# Substitutions in a minibinder against a Roseobacter uroporphyrinogen-III synthase

The starting design was a 74-residue helical minibinder aimed at a putative uroporphyrinogen-III synthase from Roseobacter. All structures and binding changes here were computed, and none was measured.

Target: MQKIPLILTRPKGSNAVFEADIAPKVRQHVDFIHSPLLEIVPIDGGYDSTGADHAIFTSANGVKYAPKGNGRRAFCVGEKTTQLARSHGWDAVFAGATVLALKDHVLINRPQGEIHHYSGVFVRGNVAEDLSVAGLRVTNIPLYEQRLLPFSAQALSVLERRAPVVVPLFSPRTAAHFAAIAPAHPQLYVVAMSTAVADSCNEMSPARLIIAREPTAKSMALCVENLVLNHSLG

Starting binder: MYDLDELLFGDDDDFDFEAVLKALKQLNPGAPRAIRRRRNAELRRELREYWEEMGWTPEDIARAERVVDRILGD

The two are predicted to dock like this:
Amino acid sequence: MQKIPLILTRPKGSNAVFEADIAPKVRQHVDFIHSPLLEIVPIDGGYDSTGADHAIFTSANGVKYAPKGNGRRAFCVGEKTTQLARSHGWDAVFAGATVLALKDHVLINRPQGEIHHYSGVFVRGNVAEDLSVAGLRVTNIPLYEQRLLPFSAQALSVLERRAPVVVPLFSPRTAAHFAAIAPAHPQLYVVAMSTAVADSCNEMSPARLIIAREPTAKSMALCVENLVLNHSLG
Amino acid sequence: MYDLDELLFGDDDDFDFEAVLKALKQLNPGAPRAIRRRRNAELRRELREYWEEMGWTPEDIARAERVVDRILGD
Repeated sequence: MQKIPLILTRPKGSNAVFEADIAPKVRQHVDFIHSPLLEIVPIDGGYDSTGADHAIFTSANGVKYAPKGNGRRAFCVGEKTTQLARSHGWDAVFAGATVLALKDHVLINRPQGEIHHYSGVFVRGNVAEDLSVAGLRVTNIPLYEQRLLPFSAQALSVLERRAPVVVPLFSPRTAAHFAAIAPAHPQLYVVAMSTAVADSCNEMSPARLIIAREPTAKSMALCVENLVLNHSLG
Repeated sequence: MYDLDELLFGDDDDFDFEAVLKALKQLNPGAPRAIRRRRNAELRRELREYWEEMGWTPEDIARAERVVDRILGD
């Protein structure tokens, strides 16, 4: 019995979690093909040329690529990021479990001097902008980015065959990249987490484009299971 | 165990908000009602901002918010 290829485009850990969401009786009919389409990389010239008195970290990736702390204060979202910042020489404090909690913490404490938010090129939460509007001196320092990746050799091999292929897509950026690099395929079945994801890849004209009923991993898994079971009529 | 900072607001643009909400609910099961309502309102605002930044439509956000309502129970 030939298994149906399922191309997983997320980071390896996230792909493994999604595999576990697929019912065991369906997994026996599926060939899981890993092809992460994004990775986090440092940007060239991404460094802090001016220095700051304090840091804000909203991601462990910011700590990874930031200067050593040398005892300077860092305000961190989350316990893991706080601990990593401490290991990199920052006098790090847990400023909250969320970006909103961090912004409140910093506004209450009103630290003196220059504050750098060490971040990716794509910045969520408008941390530097919101804090600057409130009178603090906060500058966003982009240090890393998401790099688009080509398909793995295994995924390319599967996409060059004419047999059915199932592709769950979870984000608009990944869906757009998939559509931009995927070869034309007569039996490509796409499961999209939301309308925004579907709109980002609709141009590649999949044989079916299914939007999950709810934007949850369980709803995505159910769509995949239904596709696999409906194609196992042989 | 969930790592809340990586689950909620990491750099990954496809995080599992359902898992995050369940983990948050487990952290303070006995908190007073007023504190829970304030935290849930803050979280709902952060999630809506996240979905808007990711380009989700109002209809998609409404679907996501119904999932949030089911998990949080308020």

The binder's first helix lay along target V77, K80 and V99, and the acidic loop after it reached target R10, Q146 and S171. Its third helix met target T98, L100 and R124, while its last loop and fourth helix covered target S194–A196 and E214–T216.

## Step 1: F17W

F17W left predicted binding essentially unchanged. The larger ring rested against target P215, which phenylalanine had only grazed, but contacts elsewhere both came and went. The starting design stayed.

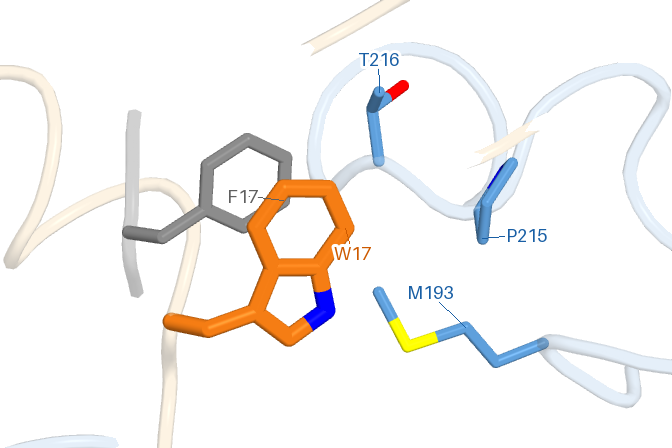
F17W near target M193, P215 and T216, with the old side chain gray, the new one orange and target residues blue. In every panel, a dashed line is a polar contact in that particular model; only those that persist from model to model count as bonds in the text.

## Step 2: D5Y

D5Y made no real difference to predicted binding and was dropped. Aspartate had touched target V77 and G78 and hydrogen-bonded to T81. Tyrosine lay against target A97 instead, apparently an even trade.

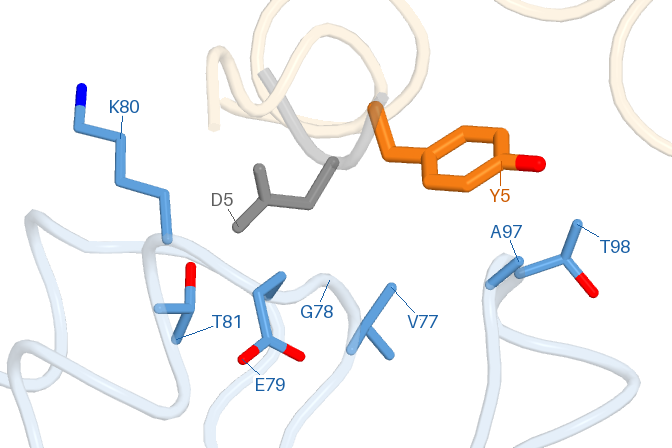
D5Y among target V77, G78, T81 and A97.

## Step 3: D16Y/E42H/W56N

Together, D16Y/E42H/W56N were predicted to diminish binding and were discarded. Binder D16 had been peripheral, E42 had hydrogen-bonded to target T98, and W56 had covered target S194 and P215. The variant could not be placed reliably, so its contacts and the responsible substitution were unknown.

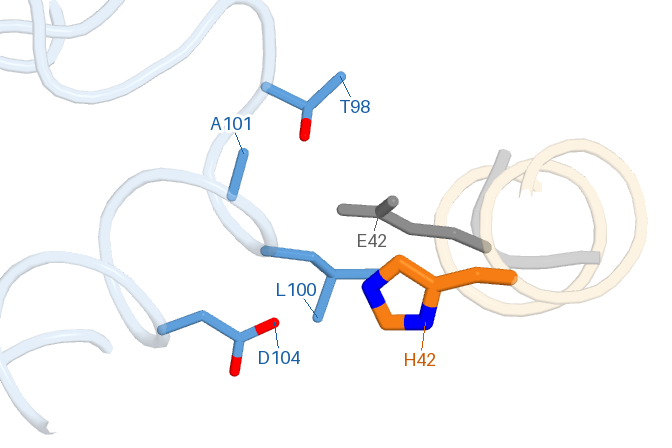
E42H laid onto the earlier design's pose, near target T98, L100 and D104.

## Step 4: D60Q

D60Q was predicted to diminish binding sharply and was rejected. Aspartate had hydrogen-bonded to the target's T195 side chain and the backbone of T195 and A196. No dependable pose emerged for glutamine, but a longer, neutral side chain plausibly fits that site less well than a short carboxylate.

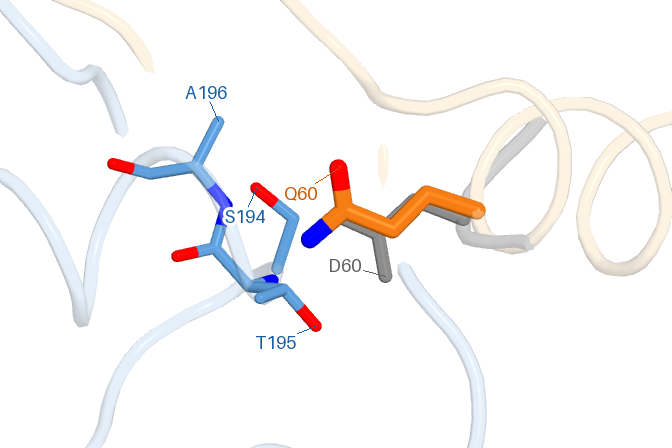
D60Q laid onto the earlier design's pose, beside target S194, T195 and A196.

## Step 5: V67I

Predicted binding diminished with V67I, so valine stayed. It had sat against target E214 and T216. Isoleucine's extra carbon may have crowded that spot, though the variant's placement was too uncertain to tell.

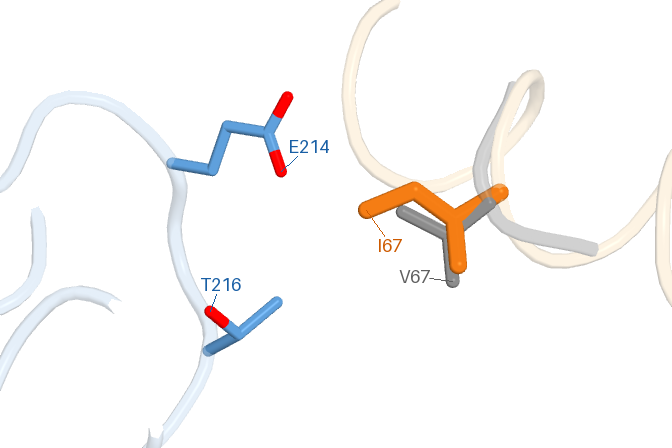
V67I beside target E214 and T216.

## Step 6: L24R

L24R was predicted to boost binding and became the best design so far. Leucine had made no consistent target contact, and arginine only brushed target T98, so the contacts did not explain the gain.

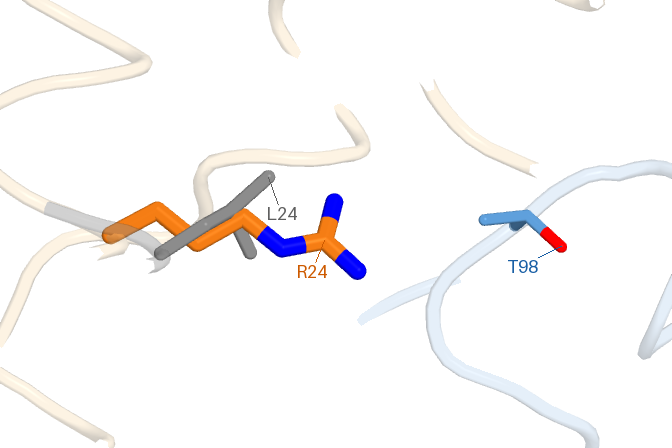
L24R near target T98.

## Step 7: D14L

D14L was predicted to diminish binding and was not kept. Aspartate had lain against target R10, with a backbone hydrogen bond, whereas leucine met target P11 and I40. That greasy contact probably failed to replace an acid beside the arginine.

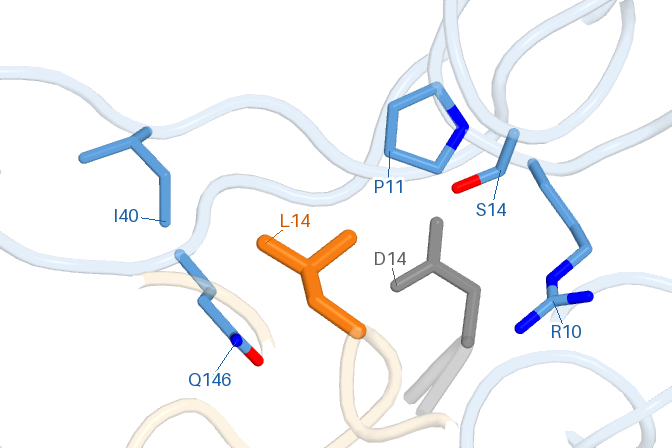
D14L near target R10, P11 and I40.

## Step 8: D5A

With D5A, predicted binding held steady, and the L24R design remained the best so far. Alanine nestled against target V77, which aspartate by then only skimmed. As with tyrosine, the acid appeared dispensable here.

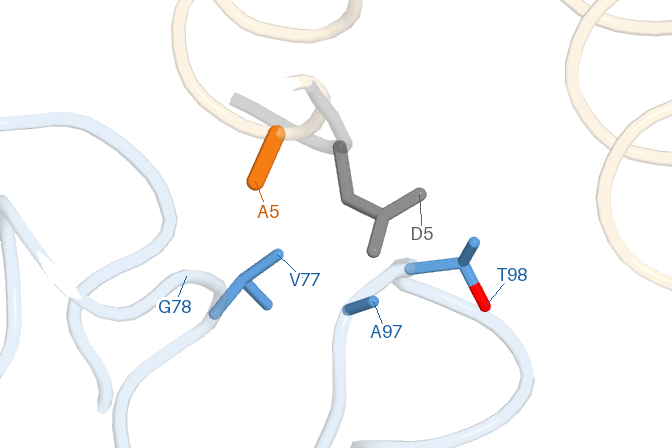
D5A beside target V77, G78, A97 and T98.

## Step 9: D5Q/L8F/D13N

D5Q/L8F/D13N was predicted to diminish binding and was set aside. Binder Q5 reached target A97, F8 lost leucine's faint touch on target R124, and N13 lost aspartate's hydrogen bond to target S171. Binder F9 also left target V99. No single substitution could be blamed.

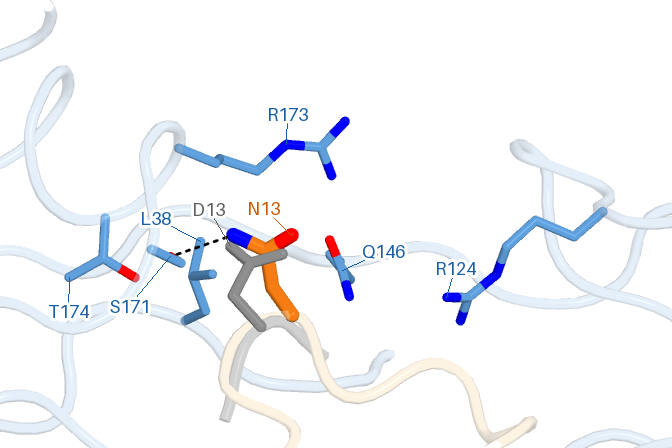
D13N near target Q146, S171, R173 and T174.

## Step 10: D5A/F9Y/L27Q

D5A/F9Y/L27Q was predicted to boost binding greatly, and all three were carried forward. Binder F9 had contacted target V99, while Y9 spread across target V77, T98, V99 and R124 and hydrogen-bonded to the V99 backbone. Binder A5 again met target V77, and position 27 stayed clear of the target.

Tyrosine offers a hydroxyl as well as a ring, and D5A alone had been neutral, so F9Y was a plausible contributor. It was never tested alone, however.

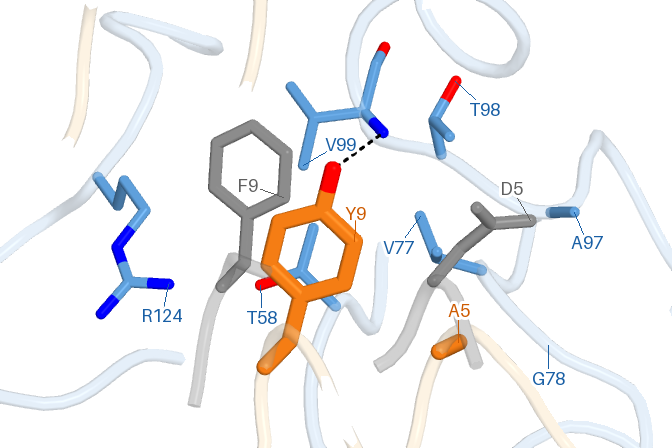
F9Y and D5A among target V77, T98, V99 and R124.

## Step 11: L4E

L4E was predicted to diminish binding, so leucine stayed. Glutamate leaned on target A97, where leucine had hardly reached, but binder D13 and E46 lost hydrogen bonds to target T174 and V99. A charge beside a small nonpolar residue may have been a poor fit.

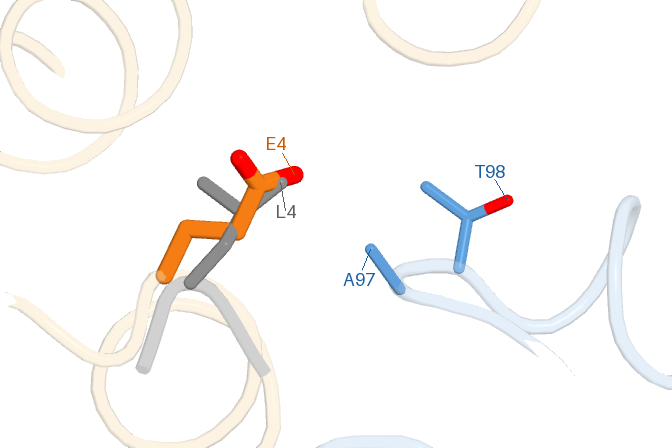
L4E near target A97 and T98.

## Step 12: F17L

Predicted binding got a boost from F17L, which joined the best design so far. Both side chains only grazed target P215. Elsewhere, binder E42 gained contact with target A101, while binder D11 lost hydrogen bonds to target S59 and Y144. These shifts gave no clear reason for the gain.

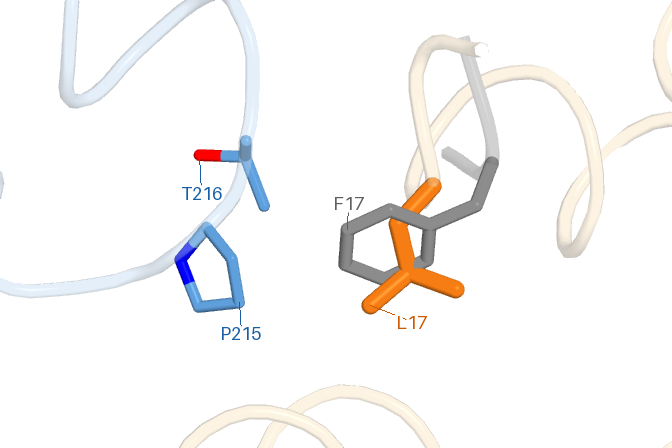
F17L beside target P215 and T216.

## Step 13: L43V

L43V was predicted to diminish binding and was dropped. Both residues merely skimmed target T98, but binder E42 lost target A101 and binder W56 lost target M193. Valine is shorter and less suited to helices, so the effect may have come through the binder's third helix.

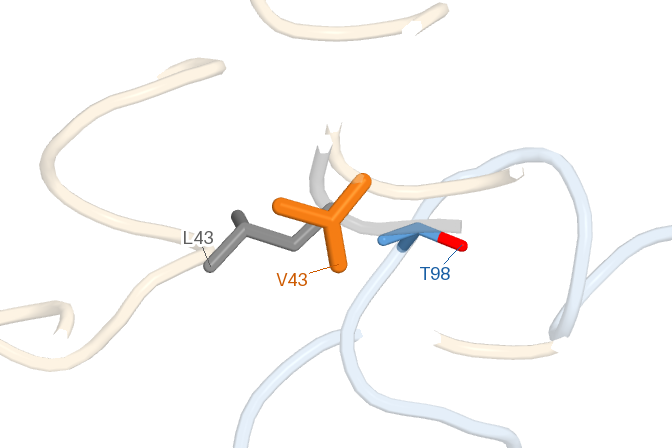
L43V near target T98.

## Step 14: D3T/D12F/D13L

D3T/D12F/D13L was predicted to diminish binding steeply and was discarded. Binder T3 touched target K80 but lost aspartate's hydrogen bonds to the target's E79 and K80 backbone. Binder F12 met target P11, while L13 exchanged a hydrogen bond to target S171 for contact with R173. Binder Y9 also slipped off target V77 and T98. Removing three acids near basic residues may have been costly, but their effects were inseparable.

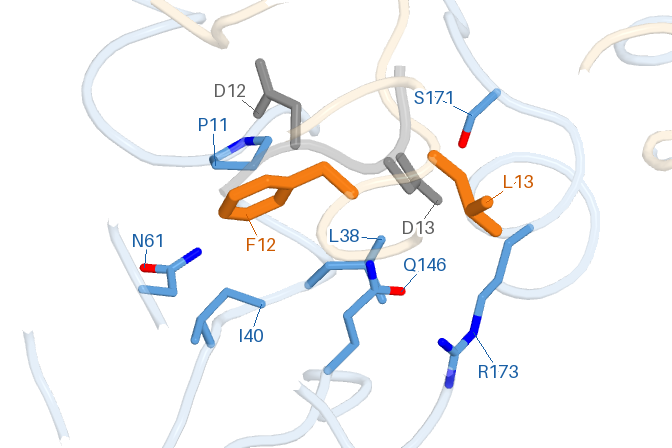
D13L and D12F near target P11, L38, S171 and R173.

## Step 15: L17Y

L17Y was predicted to diminish binding, and leucine was retained. Tyrosine pressed against target P215 and hydrogen-bonded to its backbone, while binder E42 lost target A101. As with tryptophan earlier, closer contact with the proline brought no advantage.

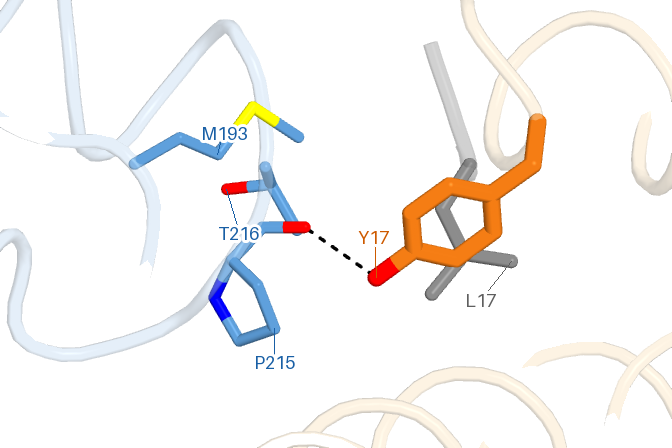
L17Y beside target M193, P215 and T216.

## Step 16: E6D

E6D had no appreciable effect on predicted binding, so glutamate stayed. Both acids lay against target K80, and aspartate formed a salt bridge with it, suggesting that either length served.

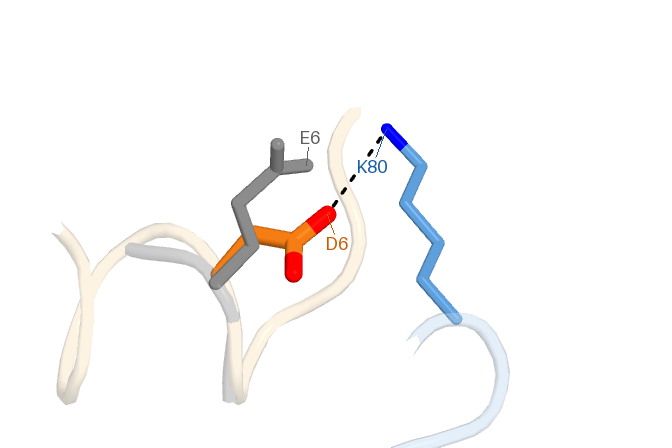
E6D beside target K80.

## The final design and what this target favors

The best design overall came from step 12 and carried D5A/F9Y/F17L/L24R/L27Q. It was predicted to bind far better than the start, with a confidently modelled interface.

Final binder: MYDLAELLYGDDDDFDLEAVLKARKQQNPGAPRAIRRRRNAELRRELREYWEEMGWTPEDIARAERVVDRILGD

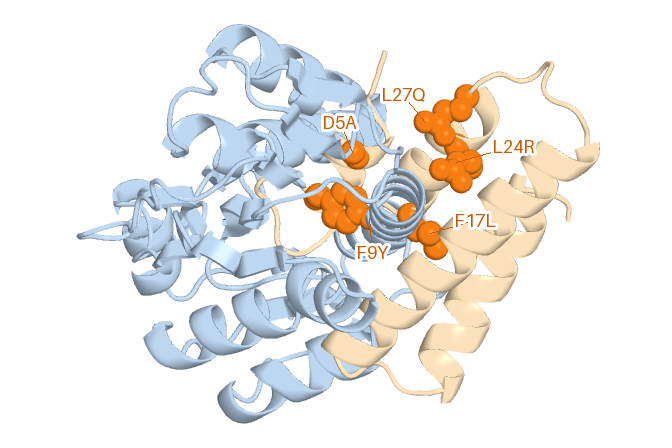
The final complex, with the target pale blue, the binder pale orange and the side chains that differ from the start as orange spheres.

The predictions favored a short acid at binder position 60 for target T195, and valine over isoleucine at 67, against target E214 and T216. The best design also placed Y9 across target V77, T98, V99 and R124, and W56 over target M193, S194 and P215, though neither was tested in isolation.

Along the binder's acidic stretch, the predictions favored keeping D14 near target R10 and, less certainly, D3 at the target's E79–K80 backbone and D13 at target S171. Either acid suited binder position 6 beside target K80, and position 5 tolerated both alanine and tyrosine.

At the interface's edge, the predictions preferred leucine at binder positions 4, 17 and 43 and arginine at 24, despite little direct contact. They argued against replacing the loop's acids with hydrophobic residues, and against adding a ring at 17 simply to reach target P215.